User: What surface does this minibinder cover on ClpS, the adapter protein of the ATP-dependent Clp protease?

Target: MTTPVEQEWTQADAVGAELGAEDKPWQTLVWNDPVNLMGYVTYVFQKLFGYSKDQATKLMLDVHHKGRAIVSSGSKDKVEGDVAKLHAAGLWATMQRSS

Starting binder: DEEDDDDGDNSPAALRRRILRTLKRMERAGRKSARLIAADPEKYDEIEARFERRFDRLMDKFVRLVDKLEAALA

In silico complex, binder last:
């Protein structure tokens, strides 16, 4: 039998998950690396993450102009996989918590 | 775009050279756009749109060349 206080904490946790903060605690970042050409970076974003050409180009321009872009988000396991795929493609990528 | 490299040589080495050339053309387009924006920042949207159209066409060519290279390596 759940006490009223324990039920309130359970509902608060569910609200937090519904708001999305707990669903995507990790982010994948790609950093500007002068050895990687703009077209190649754009191609990698399309291939690995299924972005349209227009969206992949926008992300590549963020990397080029702003030094980095967030290219995916999700669970730790998902983002670890994304970083590994980016490293295999030769891109400079890291992960961080979204907070 | 006037520099058509469809010479029919689909060896991996030839495809790699064409891929690199296409990537370099995309880089040159980006540098030209940056120069034009620096000279006339009020035309940023116009210059960026022109860059994006050229980048889009070169990106299509790049992807076609990559598909050919994958086939040649299969």
């Amino acid at each position: 039998m759940t006490t009223p206080v324990e039920q309130e904490w359970t509902q608060a946790d569910a609200v937090g998950a519904e708001l999305g903060a707990e669903d995507k605690p990790w982010q994948t970042l790609v950093w500007n690396d002068p050895v990687n050409l703009m077209g190649y970076v754009t191609y990698v974003f399309q291939k690995l993450f299924g972005y349209s050409k227009d969206q992949a180009t926008k992300l590549m321009l963020d990397v080029h102009h702003k030094g980095r872009a967030i290219v995916s988000s999700g669970s730790k396991d998902k983002v670890e996989g994304d970083v590994a795929k980016l490293h295999a493609a030769g891109l400079w990528a890291t992960m961080q918590r979204s907070s | 775009d006037e520099e058509d490299d469809d010479d029919g040589d689909n060896s991996p080495a030839a495809l790699r050279r064409r891929i690199l050339r296409t990537l370099k053309r995309m880089e040159r387009a980006g540098r030209k756009s940056a120069r034009l924006i620096a000279a006339d920042p009020e035309k940023y949207d116009e210059i960026e749109a022109r860059f994006e159209r050229r980048f889009d066409r070169l990106m299509d060519k790049f992807v076609r060349l990559v598909d050919k290279l994958e086939a040649a390596l299969a």

Advisor: Two binder helices cover a mostly helical patch of ClpS, with Leu37, Met38, Gly39 and Tyr43 on one side and Lys53, Thr57, Met60 and Leu61 on the other. All structures and binding effects here are computed predictions, not measurements.

User: With the start as our working design, what does arginine in place of the binder's Met26 do?

Advisor: Met26, on the first helix, rests against target Gly39. This variant ranks far lower and has no reliable pose. A long, charged side chain probably fits poorly so close to the target's backbone.

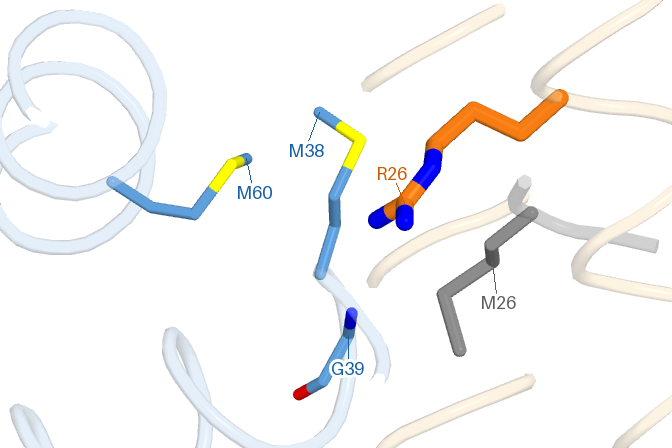
Arginine (orange) in place of Met26 (gray), with target Met38, Gly39 and Met60 (blue). Here and below, any dashes link polar atoms that lie close in one sampled model; some don't hold up in repeat predictions, and the text doesn't count them.

User: What about histidine in place of Phe55 and tyrosine in place of Phe62?

Advisor: On the second helix, Phe55 contacts target Met38, Gly39, Thr42, Thr57 and Met60, while Phe62 meets target Tyr43. The pair is predicted to destabilize the complex severely, leaving the binder's position uncertain. Either ring's added polarity could be responsible.

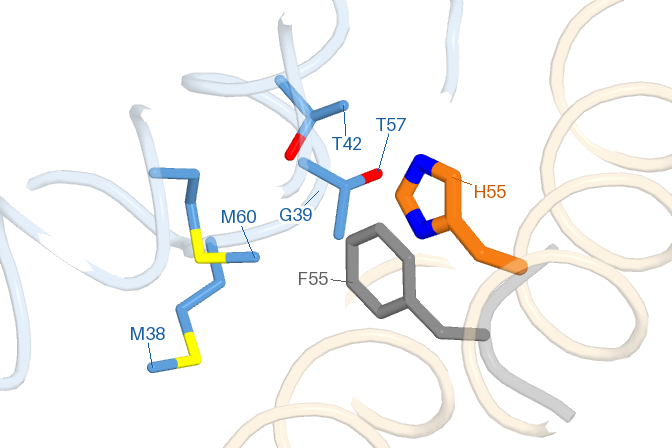
Histidine in place of Phe55, with target Met38, Gly39, Thr42, Thr57 and Met60.

User: And methionine in place of both Phe51 and Phe62?

Advisor: These second-helix rings touch target Leu61 and Tyr43, respectively. The variant is strongly disfavored by the calculation, and no dependable pose emerges. Methionine is also hydrophobic, so shape may matter at one or both sites.

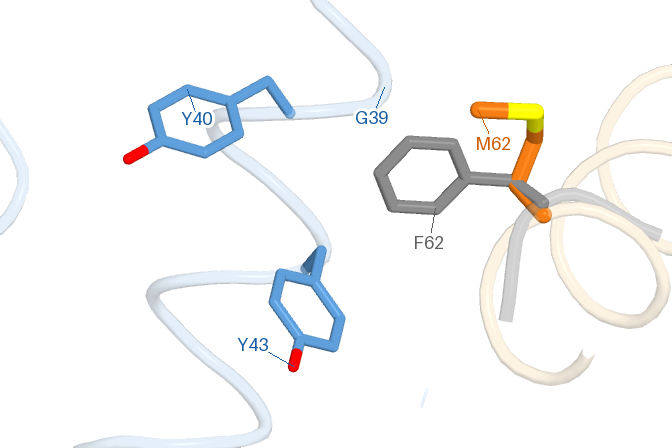
Methionine in place of Phe62, overlaid on the earlier pose, with target Gly39, Tyr40 and Tyr43.

User: How does threonine fare in place of Glu27?

Advisor: From the first helix, Glu27 lies against target Leu37 and Met38 and hydrogen-bonds to the Met38 backbone. The swap is expected to hurt badly, with no clear docking arrangement. Short, branched threonine may be unable to make that bond.

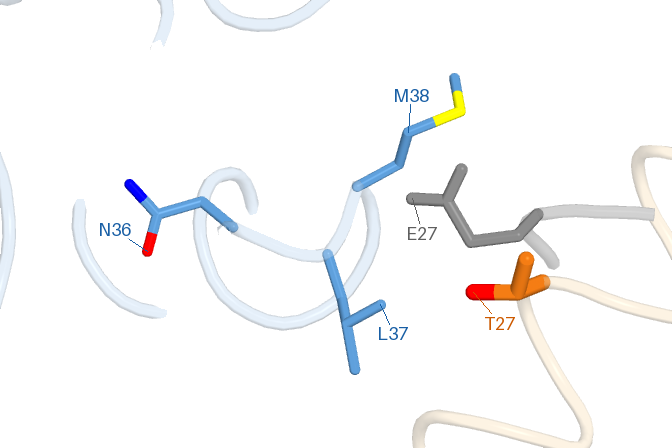
Threonine in place of Glu27, with target Asn36, Leu37 and Met38.

User: Alanine in place of Phe55?

Advisor: That removes the ring lying between target Met38 and Thr57. Predicted binding is much weaker, and the binder cannot be placed reliably. A methyl group probably leaves the center of the interface unfilled.

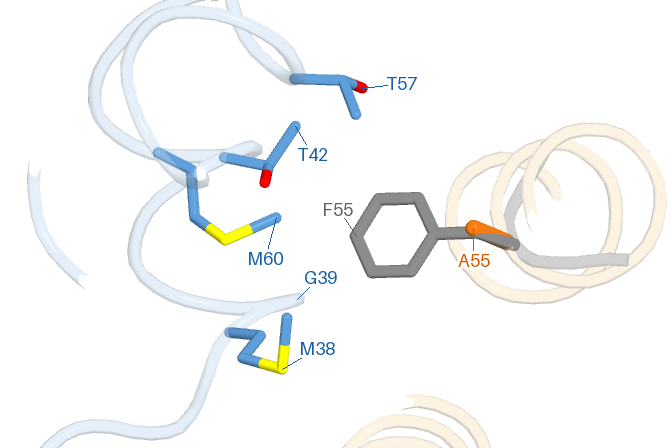
Alanine in place of Phe55, overlaid on the earlier pose, with target Met38, Thr42, Thr57 and Met60.

User: Aspartate in place of Ala34?

Advisor: Ala34, on the first helix, has no lasting target contact. This variant ranks far higher and becomes the working design. Asp34 rests against target His64 and hydrogen-bonds to it, while binder Glu52 gains contact with target Leu61. The carboxylate likely anchors an edge that alanine left unused.

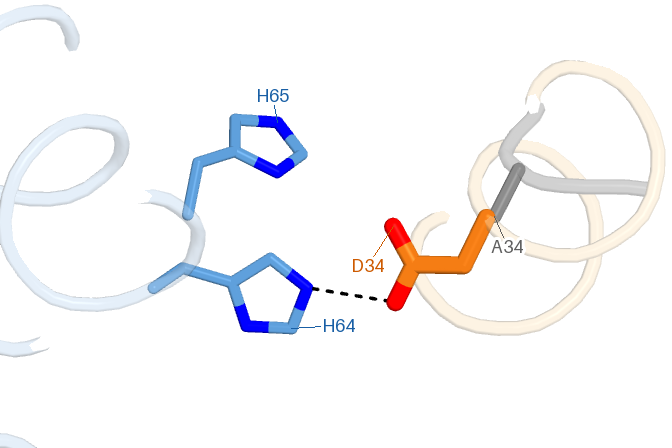
Aspartate in place of Ala34, with target His64 and His65.

User: What happens with tryptophan in place of Phe55?

Advisor: Phenylalanine occupies the central patch around target Gly39 and Thr57. Tryptophan is predicted to bind more weakly, so it is not kept. It retains the same neighbors and hydrogen-bonds to Thr57, and binder Asp34 gains a bond to target His65. However, binder Asp34, Glu52 and Asp56 lose their packing against target His64, Leu61 and Lys53, respectively. The larger ring may disturb the surrounding fit.

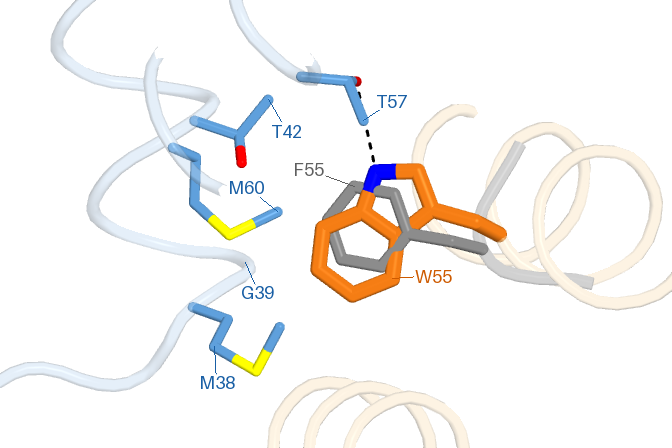
Tryptophan in place of Phe55, with target Met38, Gly39, Thr42, Thr57 and Met60.

User: Asparagine in place of Glu27, with glutamate in place of Lys32?

Advisor: Glu27 bonds to the target's Met38 backbone, while Lys32, on the same binder helix, has no regular target partner. The ranking is essentially unchanged, and neither swap is kept. Asn27 preserves the packing and hydrogen bond, suggesting that a charge is unnecessary there. Glu32 makes no lasting target contact.

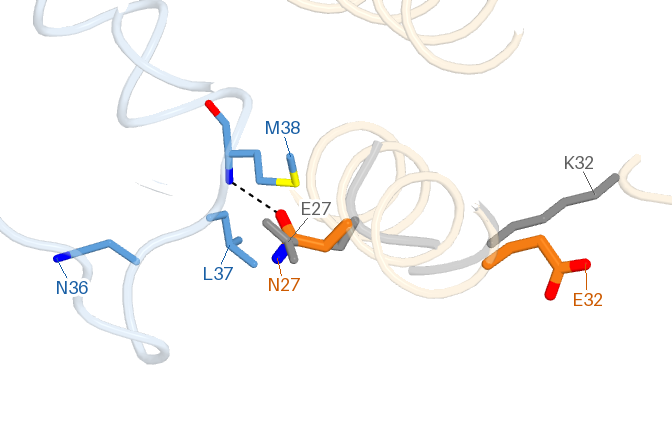
Asparagine in place of Glu27 and glutamate in place of Lys32, with target Asn36, Leu37 and Met38.

User: How about phenylalanine in place of Leu23 and asparagine in place of Glu52?

Advisor: First-helix Leu23 nestles against target Leu37, Gly39 and Tyr40. Second-helix Glu52 touches target Leu61 and forms a salt bridge with target Lys58. Together the swaps rank far lower, without a trustworthy pose. Crowding by the ring or loss of the salt bridge could explain it.

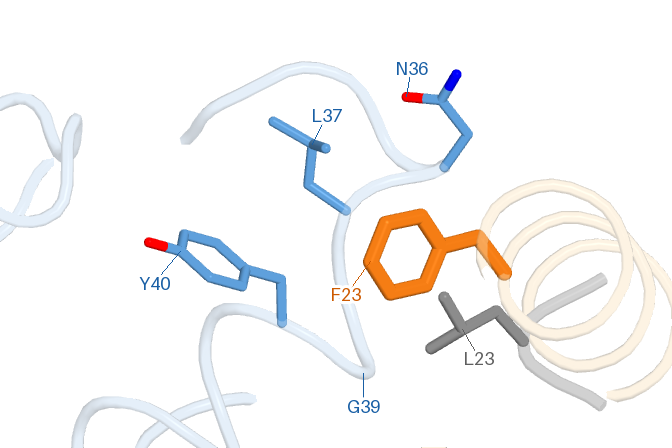
Phenylalanine in place of Leu23, with target Asn36, Leu37, Gly39 and Tyr40.

User: Leucine in place of Gly30?

Advisor: Gly30, on the first helix, only grazes target Met38. Leucine is predicted to destabilize the complex greatly. The binder shifts, Leu30 finds no consistent partner, and binder Phe55 loses contact with Met38. The original pose probably lacks room for a bulky side chain here.

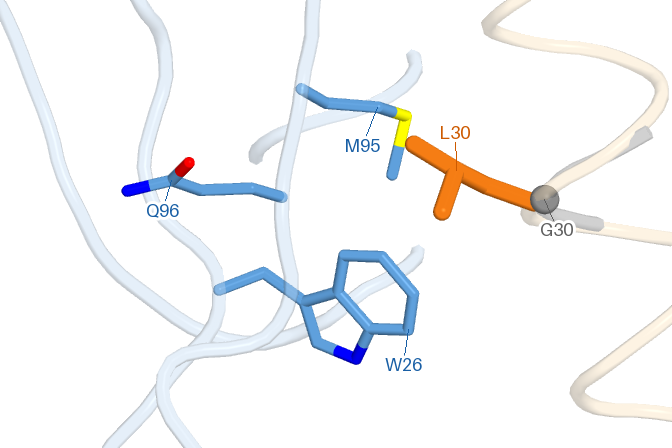
Leucine in place of Gly30, with the old binder overlaid on the new pose and target Trp26, Met95 and Gln96.

User: Proline in place of Leu23, plus leucine in place of Glu27?

Advisor: Both original residues touch target Leu37, and Glu27 supplies the bond to target Met38. The calculation strongly disfavors this variant and leaves its pose unresolved. Proline may distort the helix, and leucine's side chain cannot hydrogen-bond, but their effects cannot be separated.

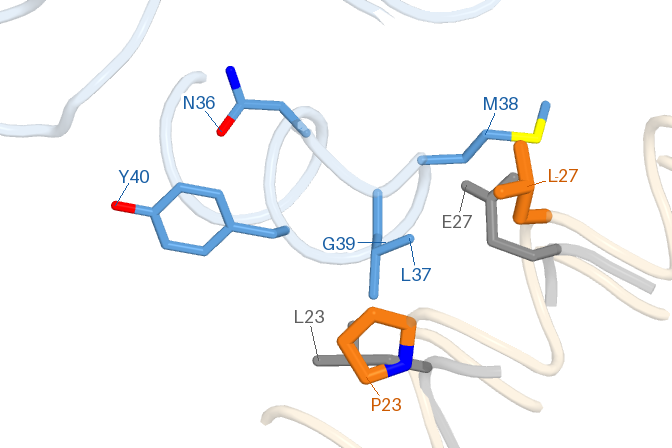
Proline in place of Leu23 and leucine in place of Glu27, overlaid on the earlier pose, with target Asn36 through Tyr40.

User: What does isoleucine do in place of Val66?

Advisor: Val66, late in the second helix, leans on target Tyr43. Predicted binding is about the same, so valine stays. Ile66 only brushes that ring, and its extra carbon appears to add nothing.

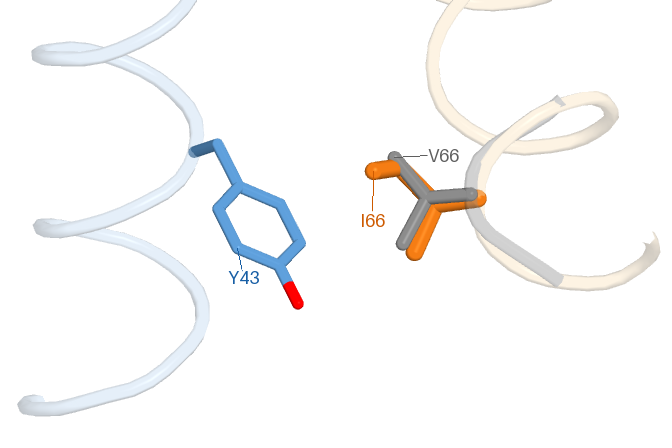
Isoleucine in place of Val66, with target Tyr43.

User: And valine in place of Glu27?

Advisor: Glutamate contacts target Leu37 and bonds to the neighboring Met38 backbone. Valine is expected to hurt greatly, and yields no convincing pose. It branches like threonine and has no polar tip, again suggesting that the hydrogen bond matters.

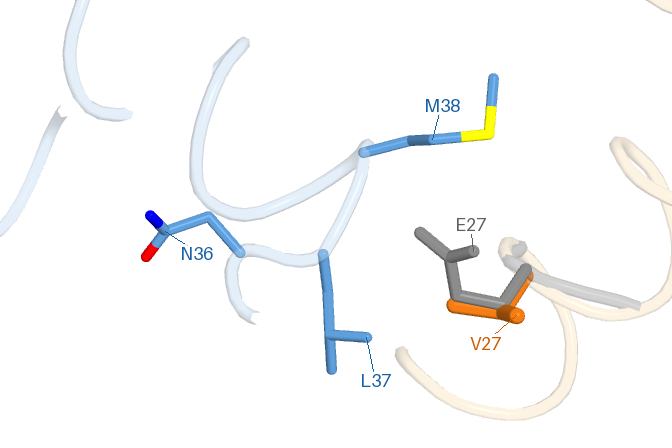
Valine in place of Glu27, overlaid on the earlier pose, with target Asn36, Leu37 and Met38.

User: Aspartate in place of Glu27, with glutamine in place of Ile37?

Advisor: Glu27 engages target Leu37 and Met38, whereas the binder's Ile37, further along the first helix, has no persistent target contact. The pair is predicted to bind more tightly, and both swaps join the working design. Asp27 keeps the packing and backbone bond, while Gln37 lightly touches target His65. A shorter acceptor or a more polar edge might help, but the contacts do not show which.

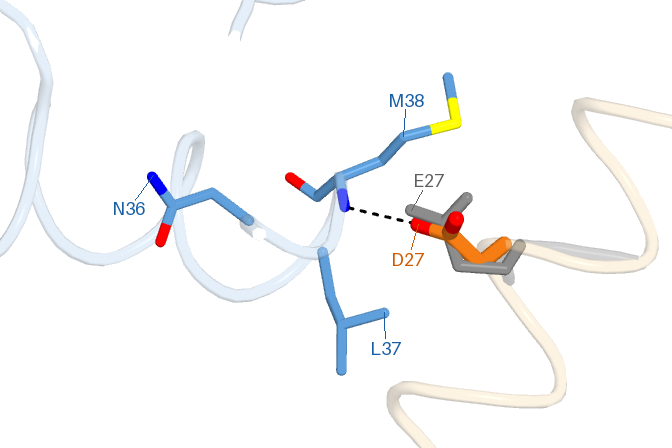
Aspartate in place of Glu27, with target Asn36, Leu37 and Met38.

User: On this background, what about tryptophan in place of Phe55?

Advisor: Phe55 still covers the patch around target Gly39 and Thr57. The variant ranks far lower. Tryptophan again bonds to Thr57, and binder Asp34 to target His65. But Asp34 loses its packing against target His64, binder Glu48 its bond to His65, and binder Phe51 its contact with target Met38. The bulk seems to cost more than the new bonds return.

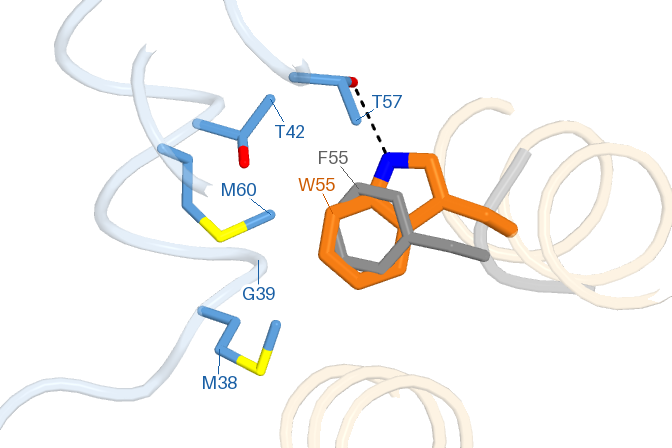
Tryptophan in place of Phe55, with target Met38, Gly39, Thr42, Thr57 and Met60.

User: Leucine in place of Phe51?

Advisor: Phe51 now spans target Met38 and Leu61. Leucine is predicted to bind far more weakly, with no well-defined pose. It may be too small to bridge them.

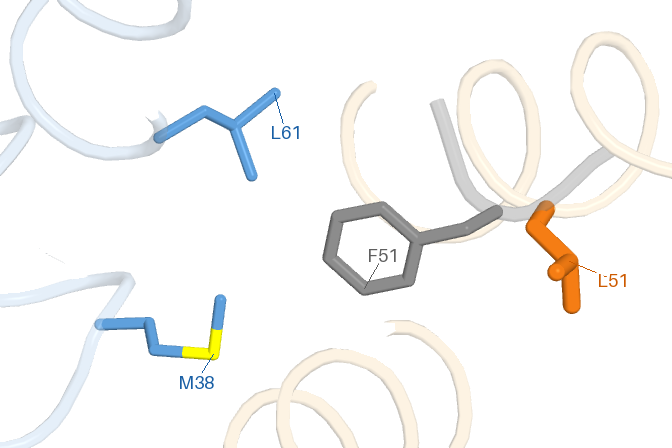
Leucine in place of Phe51, overlaid on the earlier pose, with target Met38 and Leu61.

User: Which design ranks highest overall?

Advisor: The one with aspartate in place of both Glu27 and Ala34, and glutamine in place of Ile37. It ranks far above the start, with a confidently predicted interface.

Sequence: DEEDDDDGDNSPAALRRRILRTLKRMDRAGRKSDRLQAADPEKYDEIEARFERRFDRLMDKFVRLVDKLEAALA

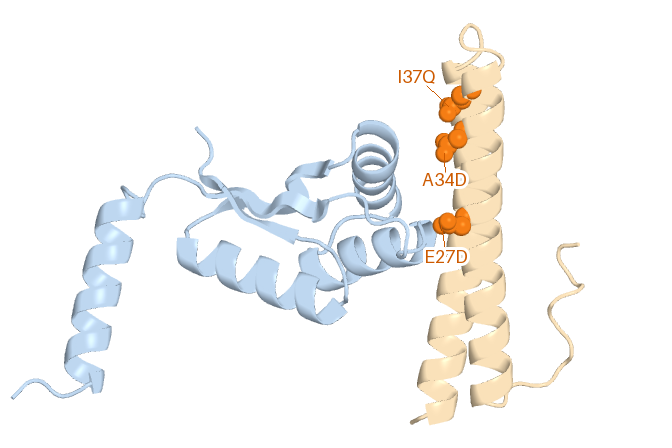
The final complex, with the target pale blue, the binder pale orange and side chains differing from the start as orange spheres.

User: What does this target want from a binder?

Advisor: The predictions favor a closely fitted hydrophobic center. Binder Phe55 sits in the middle, with Phe51 spanning target Met38 and Leu61. Binder Leu23, Met26 and Met59 surround target Gly39, while binder Phe62 and Val66 cover target Tyr43.

Around that center, they favor a hydrogen-bond acceptor at binder position 27 (aspartate, glutamate or asparagine) for the target's Met38 backbone, and aspartate at 34 for target His64. Binder Glu48 also bonds to target His65, and binder Asp56 and Asp60 pair with target Lys53, though no swap tests these.

They disfavor arginine at binder position 26, threonine or valine at 27, leucine at 30 or 51, and either shrinking or enlarging Phe55.